Engineer: What is the target, and where does the binder sit?

Analyst: It is a nuclear transport factor 2 family protein from Defluviimonas, possibly just one domain. The binder, a nanobody, is modelled against two helices, their adjoining loops and a strand. Every structure and outcome here is a computer prediction, not a measurement.

Engineer: The target sequence is: MTKLISAIVLPLAFVCEASAQESTEDVLMANLRGVGALDVDQILATYDDEATLITPTKIYSGRDAIRDFYEEFVQEFSQPDITMNSDGMNISGNTALLIWSGESPRNIYEYATETYIVESGKIVRHSFAGKITPKQ

The starting nanobody, numbered sequentially rather than by an antibody scheme, is: QVQLQESGGGLVQAGGSLRLSCAASGTSIRDYAGGWYRQAPGKEREFVATINPSGGTLYADSVKGRFTISRDNAKNTVYLQMNSLKPEDTAVYYCAVLYRFGTAYRYWGQGTQVTVSS

Co-folded model of the target and the binder:
């Protein structure tokens, strides 16, 4: 039996494509587009309402708390003469790893990692850590 | 090629107003952060204001309440309305547009001179 007969494929493909969810890669790319645009609303649209962001110094519980983190980030990275370099990205199932480095007038990010766990097309868990040296 | 052209600078008395424009060509600015920066003689370029695609804004403390950044995506243009100008606002004003995470790349304009006389 041909499993993709045109009449059967049309109804099944219609339903399948209408219900397709964003992949982990799609969610990460949408998040990073928001980061590059310094757009906190675009960034937060990729987070679940009850998502958590864990950093070495603070846990941000829920989308509103995560907004506070990104408002500080945008303030720092709106300064002139900043860099942000992608040093690596890997995705396995619902888990994404980003490695990056950068510099601002305030900090040197010698090595930074982000891990994202994506469920139902939204980031539900996010951890950030890195070797960050404050500038005087 | 993305190109940014600033306009609207000039000489103005303290307390006066100017409106700067930054017209972009070679790409739509809809998906970019737009920004204004300035450089006074002998000083480093400093942040003035940004506006993101969702309309969120950020201002340097020195200009809050006096300057307003805006965008018109249909005209592919970013604006800076500068009110209550002071002599310390004298600088070359540069427009910038950010494009992508990973390089922090910014397209820069040539600059427009703003001179505020006392």
């Amino acid at each position: 039996m041909t499993k993709l007969i045109s009449a059967i494929v049309l109804p099944l493909a219609f339903v399948c494509e209408a219900s397709a969810q964003e992949s982990t890669e799609d969610v990460l790319m949408a998040n990073l587009r928001g980061v590059g645009a310094l757009d906190v609303d675009q960034i937060l649209a990729t987070y679940d309402d009850e998502a958590t962001l864990i950093t070495p110094t603070k846990i941000y519980s829920g989308r509103d708390a995560i907004r506070d983190f990104y408002e500080e980030f945008v303030q720092e990275f709106s300064q002139p003469d900043i860099t942000m370099n992608s040093d690596g990205m890997n995705i396995s199932g619902n888990t994404a790893l980003l490695i990056w480095s950068g510099e601002s007038p305030r900090n040197i990010y010698e090595y930074a990692t982000e891990t994202y766990i994506v469920e139902s097309g939204k980031i539900v868990r996010h951890s950030f850590a890195g070797k960050i040296t404050p500038k005087q | 090629q993305v190109q940014l052209q600033e306009s609207g600078g000039g000489l103005v008395q303290a307390g006066g107003s100017l409106r700067l424009s930054c017209a972009a060509s070679g790409t739509s600015i809809r998906d970019y952060a737009g920004g204004w920066y300035r450089q006074a003689p002998g000083k480093e370029r400093e942040f003035v204001a940004t506006i993101n695609p969702s309309g969120g804004t950020l201002y340097a403390d020195s200009v809050k309440g006096r300057f307003t950044i805006s965008r018109d995506n249909a005209k592919n243009t970013v604006y800076l309305q500068m009110n209550s100008l002071k002599p310390e606002d004298t600088a070359v004003y540069y427009c910038a547009v950010l494009y992508r995470f990973g390089t922090a790349y910014r397209y820069w304009g040539q600059g427009t001179q703003v001179t505020v006389s006392s």

Take L98Q/R106G, both in CDR3. Leu98 rests on target Leu38, and Arg106 hydrogen-bonds to the backbone of target Phe77 and Gln79. Would this variant lose grip?

Analyst: Yes, its predicted grip loosens, with no reliable pose. Glutamine puts a polar group beside a hydrophobic residue, and glycine removes the arginine's bonding groups. Either could be responsible.

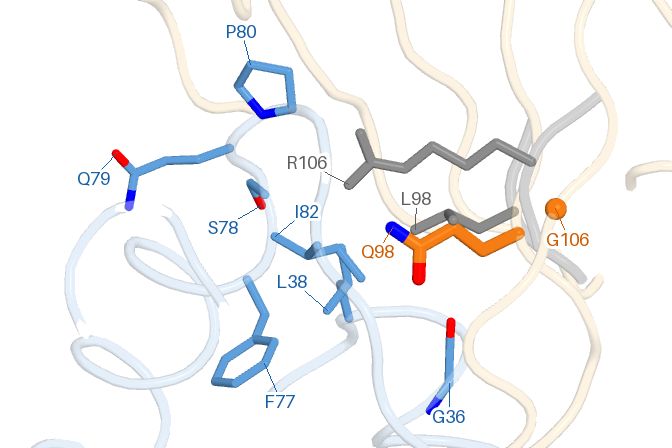
L98Q/R106G near target Leu38, Phe77 and Gln79, with old side chains gray, new ones orange and target residues blue. In every panel, a dashed line is a polar contact in that particular model; the text goes by what most predictions agree on, which may be fewer bonds.

Engineer: What is the effect of L98P, at that same contact with target Leu38?

Analyst: Negative, the prediction says, and the placement is uncertain. Proline probably loses leucine's reach and distorts the strand entering CDR3.

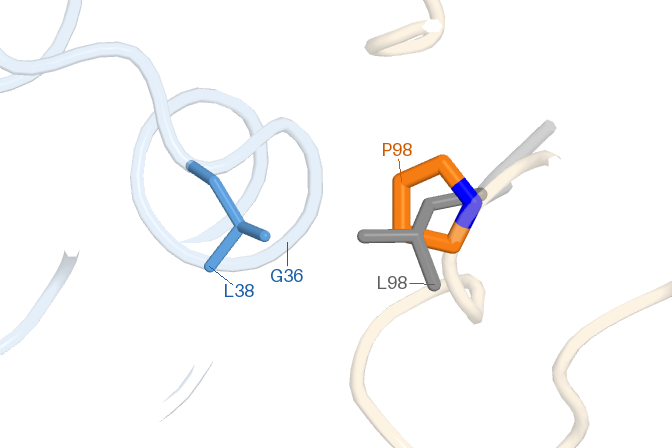
L98P beside target Gly36 and Leu38.

Engineer: Ser54 in CDR2 hydrogen-bonds to target Asp39, while Phe101 in CDR3 lies against target Leu32, Val35, Met84, Leu98 and Trp100. Would S54R/F101Y mature affinity?

Analyst: No, predicted affinity erodes, and no dependable complex emerges. Arginine may be too long to replace serine's close bond, or tyrosine's hydroxyl may not suit that hydrophobic patch.

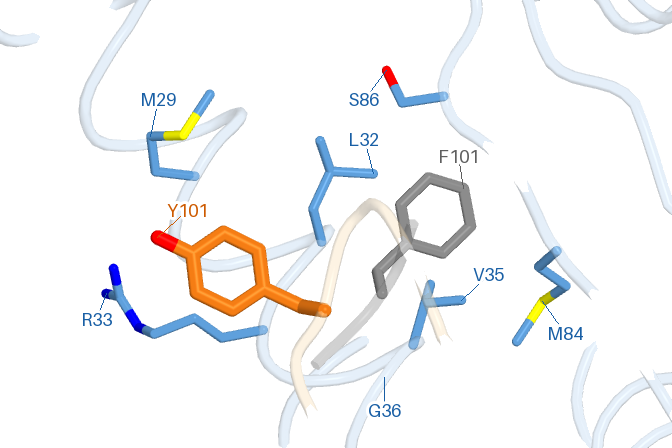
F101Y near target Leu32, Val35 and Met84.

Engineer: Suppose S28T goes into CDR1, where the serine has no lasting target contact. What happens?

Analyst: Predicted binding stays about level. Threonine makes no lasting contact either, so the starting design remains the parent, the best so far on which each step builds.

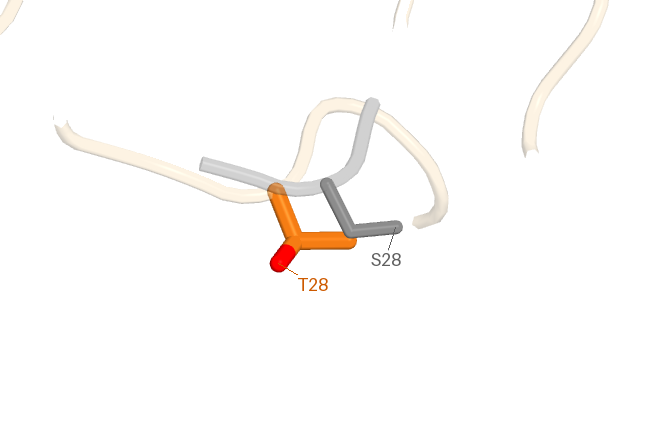
S28T, with no target residue close enough to draw.

Engineer: Gly34 in CDR1 has no steady contact, and Ala104 in CDR3 touches target Thr83. Is G34L/A104I a gain or a loss?

Analyst: A large predicted gain, and this becomes the parent. Ile104 packs against target Met84 and forms a backbone-to-backbone hydrogen bond with it. Binder Thr103 gains target Thr83 and Asn85, and binder Leu98 gains Ile82, although Phe101 loses Leu32, Val35 and Met84. Leu34 stays off the target but might support CDR3 from within. This step cannot divide the credit.

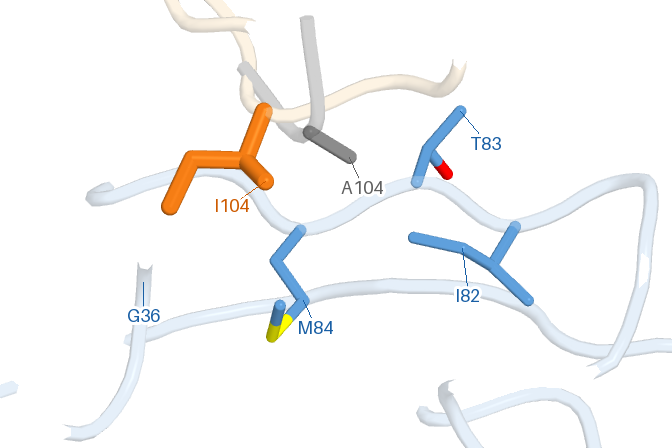
A104I beside target Ile82, Thr83 and Met84.

Engineer: Ala33 in CDR1 meets target Ala37. Would A33L loosen the grip?

Analyst: Yes, sharply, in the prediction, and no convincing pose remains. Two alanines allow a close approach that leucine probably obstructs.

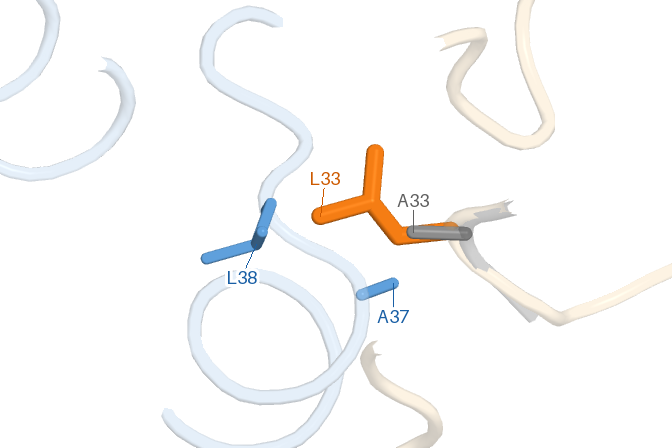
A33L laid onto the parent's pose, near target Ala37 and Leu38.

Engineer: In CDR2, Asn52 bonds to the backbone of target Leu38 and touches Asp39, while Leu58 touches Gln75. What is the effect of N52Y/L58I?

Analyst: Strongly negative, as modelled, with the placement unresolved. A tyrosine ring may crowd the target loop, though isoleucine's different branching could also contribute.

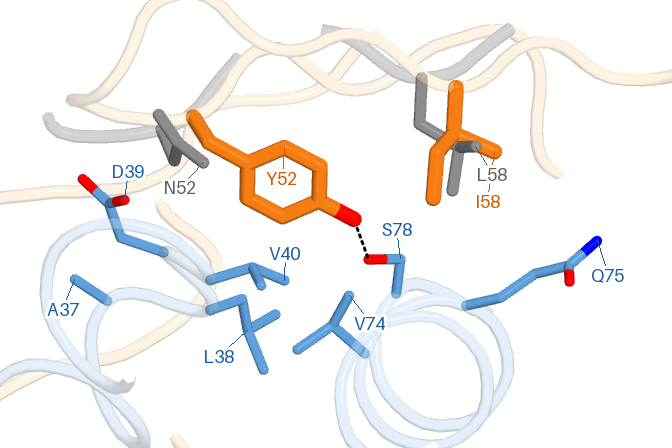
N52Y/L58I near target Leu38, Asp39, Val74 and Gln75.

Engineer: Would S54I/Y105F mature affinity? Ser54 holds target Asp39 through both backbone and side chain, and Tyr105 in CDR3 only grazes Ile82.

Analyst: No, computed affinity falls steeply, without a trustworthy pose. Isoleucine has no hydroxyl to offer the carboxylate, a plausible cause, but Y105F is not cleared.

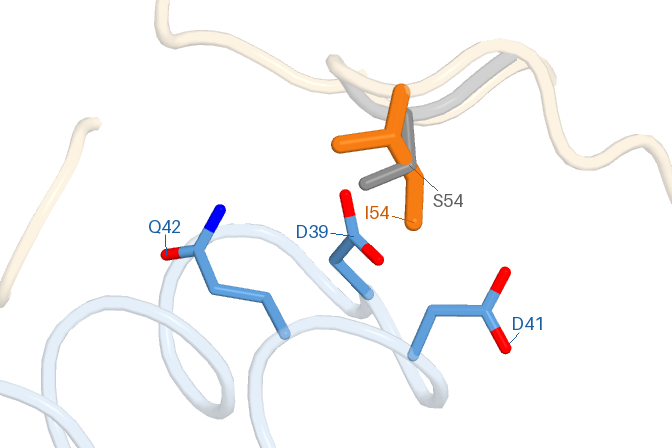
S54I laid onto the parent's pose, near target Asp39, Asp41 and Gln42.

Engineer: Ile104 has both packing and a backbone bond with target Met84. What happens with I104D?

Analyst: Predicted binding drops greatly, and the nanobody finds no clear position. Burying a charge against methionine is probably costly.

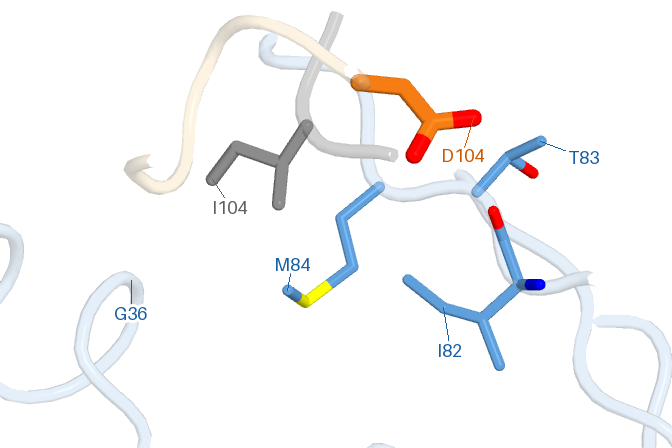
I104D near target Thr83 and Met84.

Engineer: Arg106 now bonds to the backbone of target Phe77, Gln79 and Pro80, and leans on Pro80. Is R106W a gain or a loss?

Analyst: A predicted gain, carried forward into the parent. Trp106 keeps a bond to the Phe77 backbone and packs against target Leu38 and Ile82. Binder Arg100 picks up Gly36 and the Arg33 backbone, while binder Leu98 loses Ile82. The indole seems to suit this spot by covering hydrophobic surface while still donating a hydrogen bond.

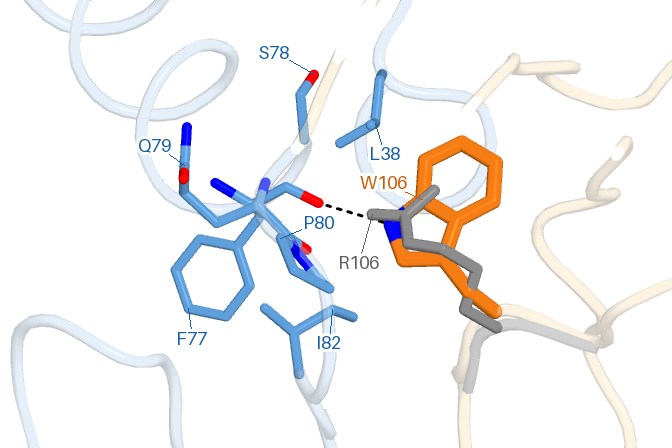
R106W among target Leu38, Phe77, Pro80 and Ile82.

Engineer: Pro53 in CDR2 sits against target Ala37 and Asp39; Thr103 touches Thr83 and bonds to Asn85. Would P53Y/T103K lose grip?

Analyst: Yes, the modelled grip is much weaker, and the pose is unreliable. Both substitutions put long side chains where compact ones fit, so either may disrupt the interface.

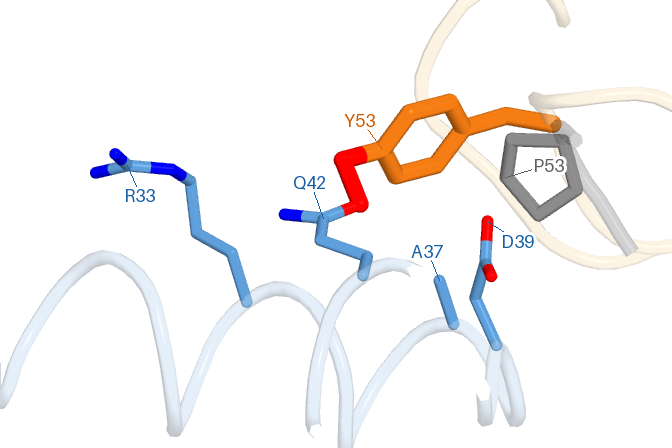
P53Y near target Ala37 and Asp39.

Engineer: Tyr105 brushes target Ile82, and Trp106 contacts Leu38, Ile82 and Phe77. What is the effect of Y105L/W106R?

Analyst: Strongly negative, by prediction. Leu105 skims target Ile82 and Thr83. Arg106 bonds to the backbone from Phe77 through Pro80 but lacks tryptophan's packing on Leu38 and Ile82, and binder Arg100 loses its contacts. The drop exceeds what R106W gained, so Y105L probably costs something too, though its contacts do not show why.

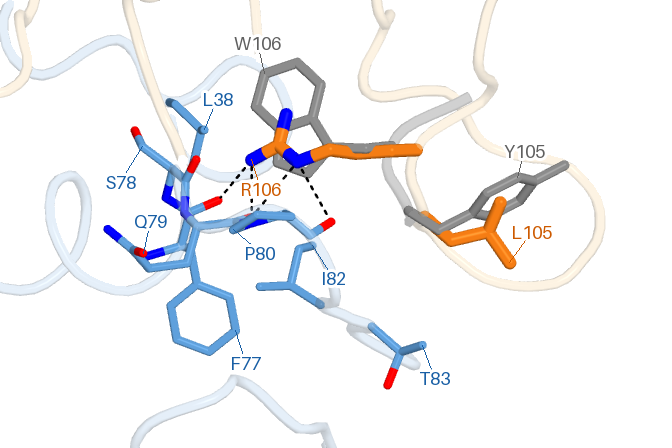
Y105L/W106R near target Leu38, Phe77, Pro80, Ile82 and Thr83.

Engineer: Pro53 and Ser54 both meet target Asp39, and the proline also touches Ala37. Would P53L/S54I mature affinity?

Analyst: No, expected affinity erodes badly, with no credible pose. The turn loses both its rigid ring and its hydroxyl, and two bulky hydrophobic groups probably make poor neighbors for aspartate.

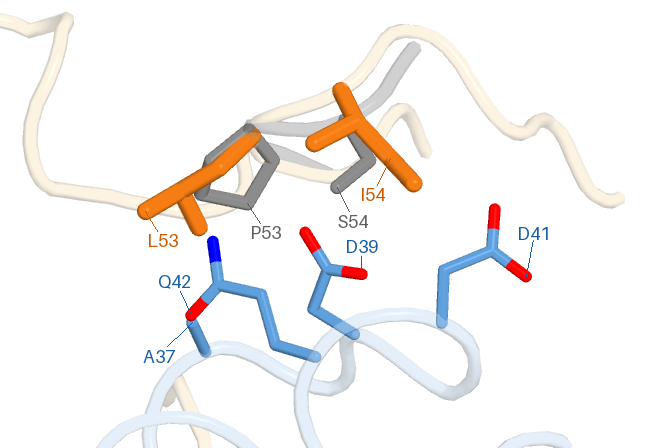
P53L/S54I laid onto the parent's pose, near target Ala37 and Asp39.

Engineer: Suppose I104A/W106R restores the original residues, replacing the isoleucine on target Met84 and the tryptophan on Leu38 and Ile82. What happens?

Analyst: Predicted binding decreases. Ala104 keeps both kinds of contact with Met84, Arg106 returns to the backbone around Pro80, and binder Ala33 gains Leu38. Losing tryptophan could explain the decline. Only G34L now differs from the start, hinting that it helps position 104 make its backbone bond.

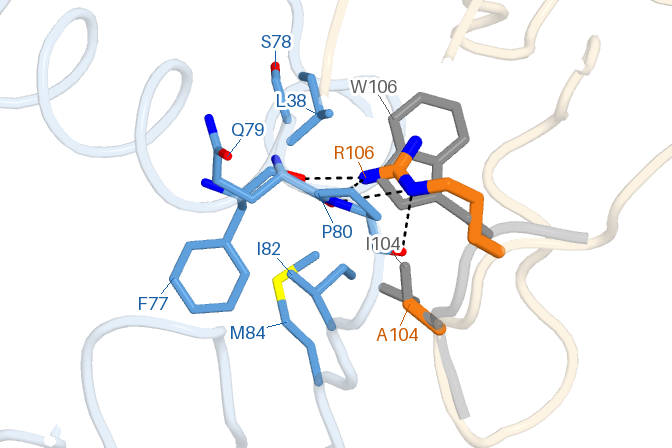
I104A/W106R near target Leu38, Phe77, Ile82 and Met84.

Engineer: Asn52 contacts target Leu38 and Asp39, and Ile104 contacts Met84. Is N52S/I104V a gain or a loss?

Analyst: Neither, in the prediction, so the parent stays. Ser52 trades the Leu38 backbone bond for one to Asp39, Val104 keeps the Met84 contacts, and binder Thr50 gains a bond to Ser78. These conservative substitutions appear to do equivalent jobs.

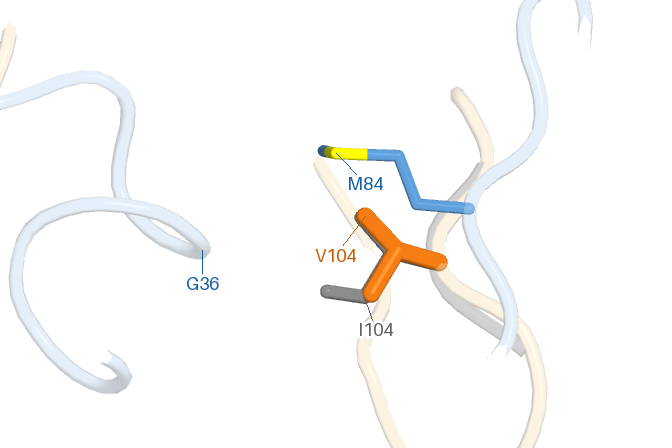
I104V near target Gly36 and Met84.

Engineer: Would P53T, replacing the proline against target Ala37 and Asp39, loosen the grip?

Analyst: Yes, the predicted grip loosens greatly. Thr53 touches only Ala37, Ser54 loses its backbone bond to Asp39, and binder Arg100 loses its contacts, though Ala33 gains Leu38. Proline probably shapes the turn so that Ser54 faces the aspartate.

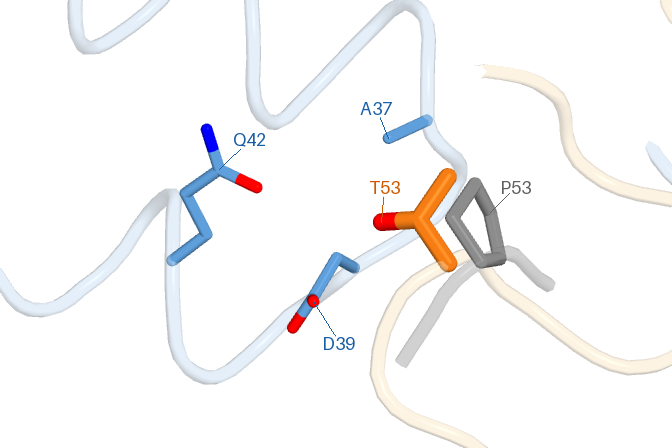
P53T near target Ala37, Asp39 and Gln42.

Engineer: What is the effect of I104K, at the isoleucine paired with target Met84?

Analyst: Strongly negative, as computed. Lys104 loses Met84 and only skims Asn85. Binder Thr103 loses Thr83, Trp106 loses Leu38 and Arg100 loses Arg33, outweighing, it seems, new contacts from Phe47 to Gln79 and Phe101 to Leu32. Since aspartate also fares badly here, charge of either sign looks unwelcome.

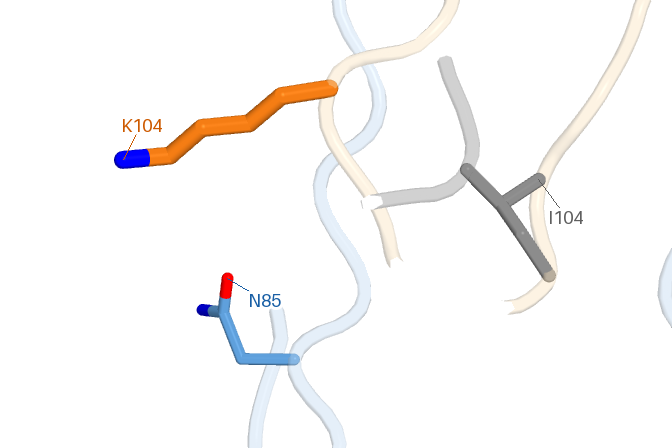
I104K near target Asn85, with the parent laid onto the variant's pose.

Engineer: Which design comes out best?

Analyst: The one carrying G34L/A104I/R106W, predicted to bind far better than the start, with a confidently modelled interface. Its sequence is: QVQLQESGGGLVQAGGSLRLSCAASGTSIRDYALGWYRQAPGKEREFVATINPSGGTLYADSVKGRFTISRDNAKNTVYLQMNSLKPEDTAVYYCAVLYRFGTIYWYWGQGTQVTVSS

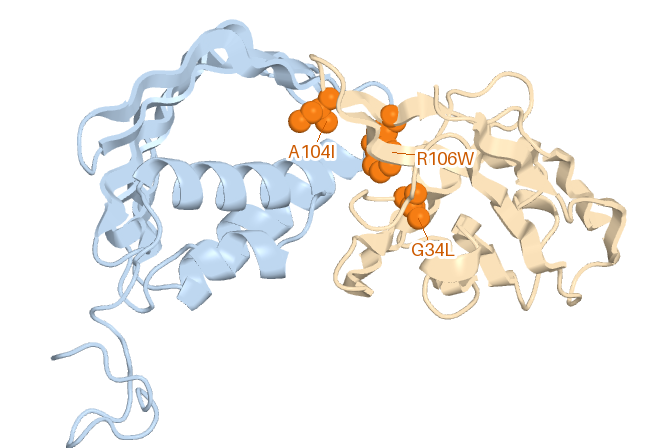
The final complex, with the target pale blue, the binder pale orange and side chains that differ from the start as orange spheres.

Engineer: So what does this target want from a binder?

Analyst: The predictions favor hydrophobic cover for target Leu38 and Ile82, supplied by binder Trp106 with Leu98 alongside. They favor an uncharged aliphatic residue at binder 104, isoleucine or valine, pairing its backbone with target Met84, with Thr103 bonding to Asn85 and Leu34 retained as possible support.

Around target Ala37 and Asp39, they favor compact binder residues: Ala33, asparagine or serine at 52, Pro53 and Ser54. Framework Tyr37, Phe47 and Trp108 complete the interface at target Ser78 and Pro80.

They argue against charge at binder 104, proline at 98, bulk at 33 and replacing Pro53. Large side chains at 52 and 54, and changes to Tyr105, also look risky, though that evidence comes only from paired substitutions.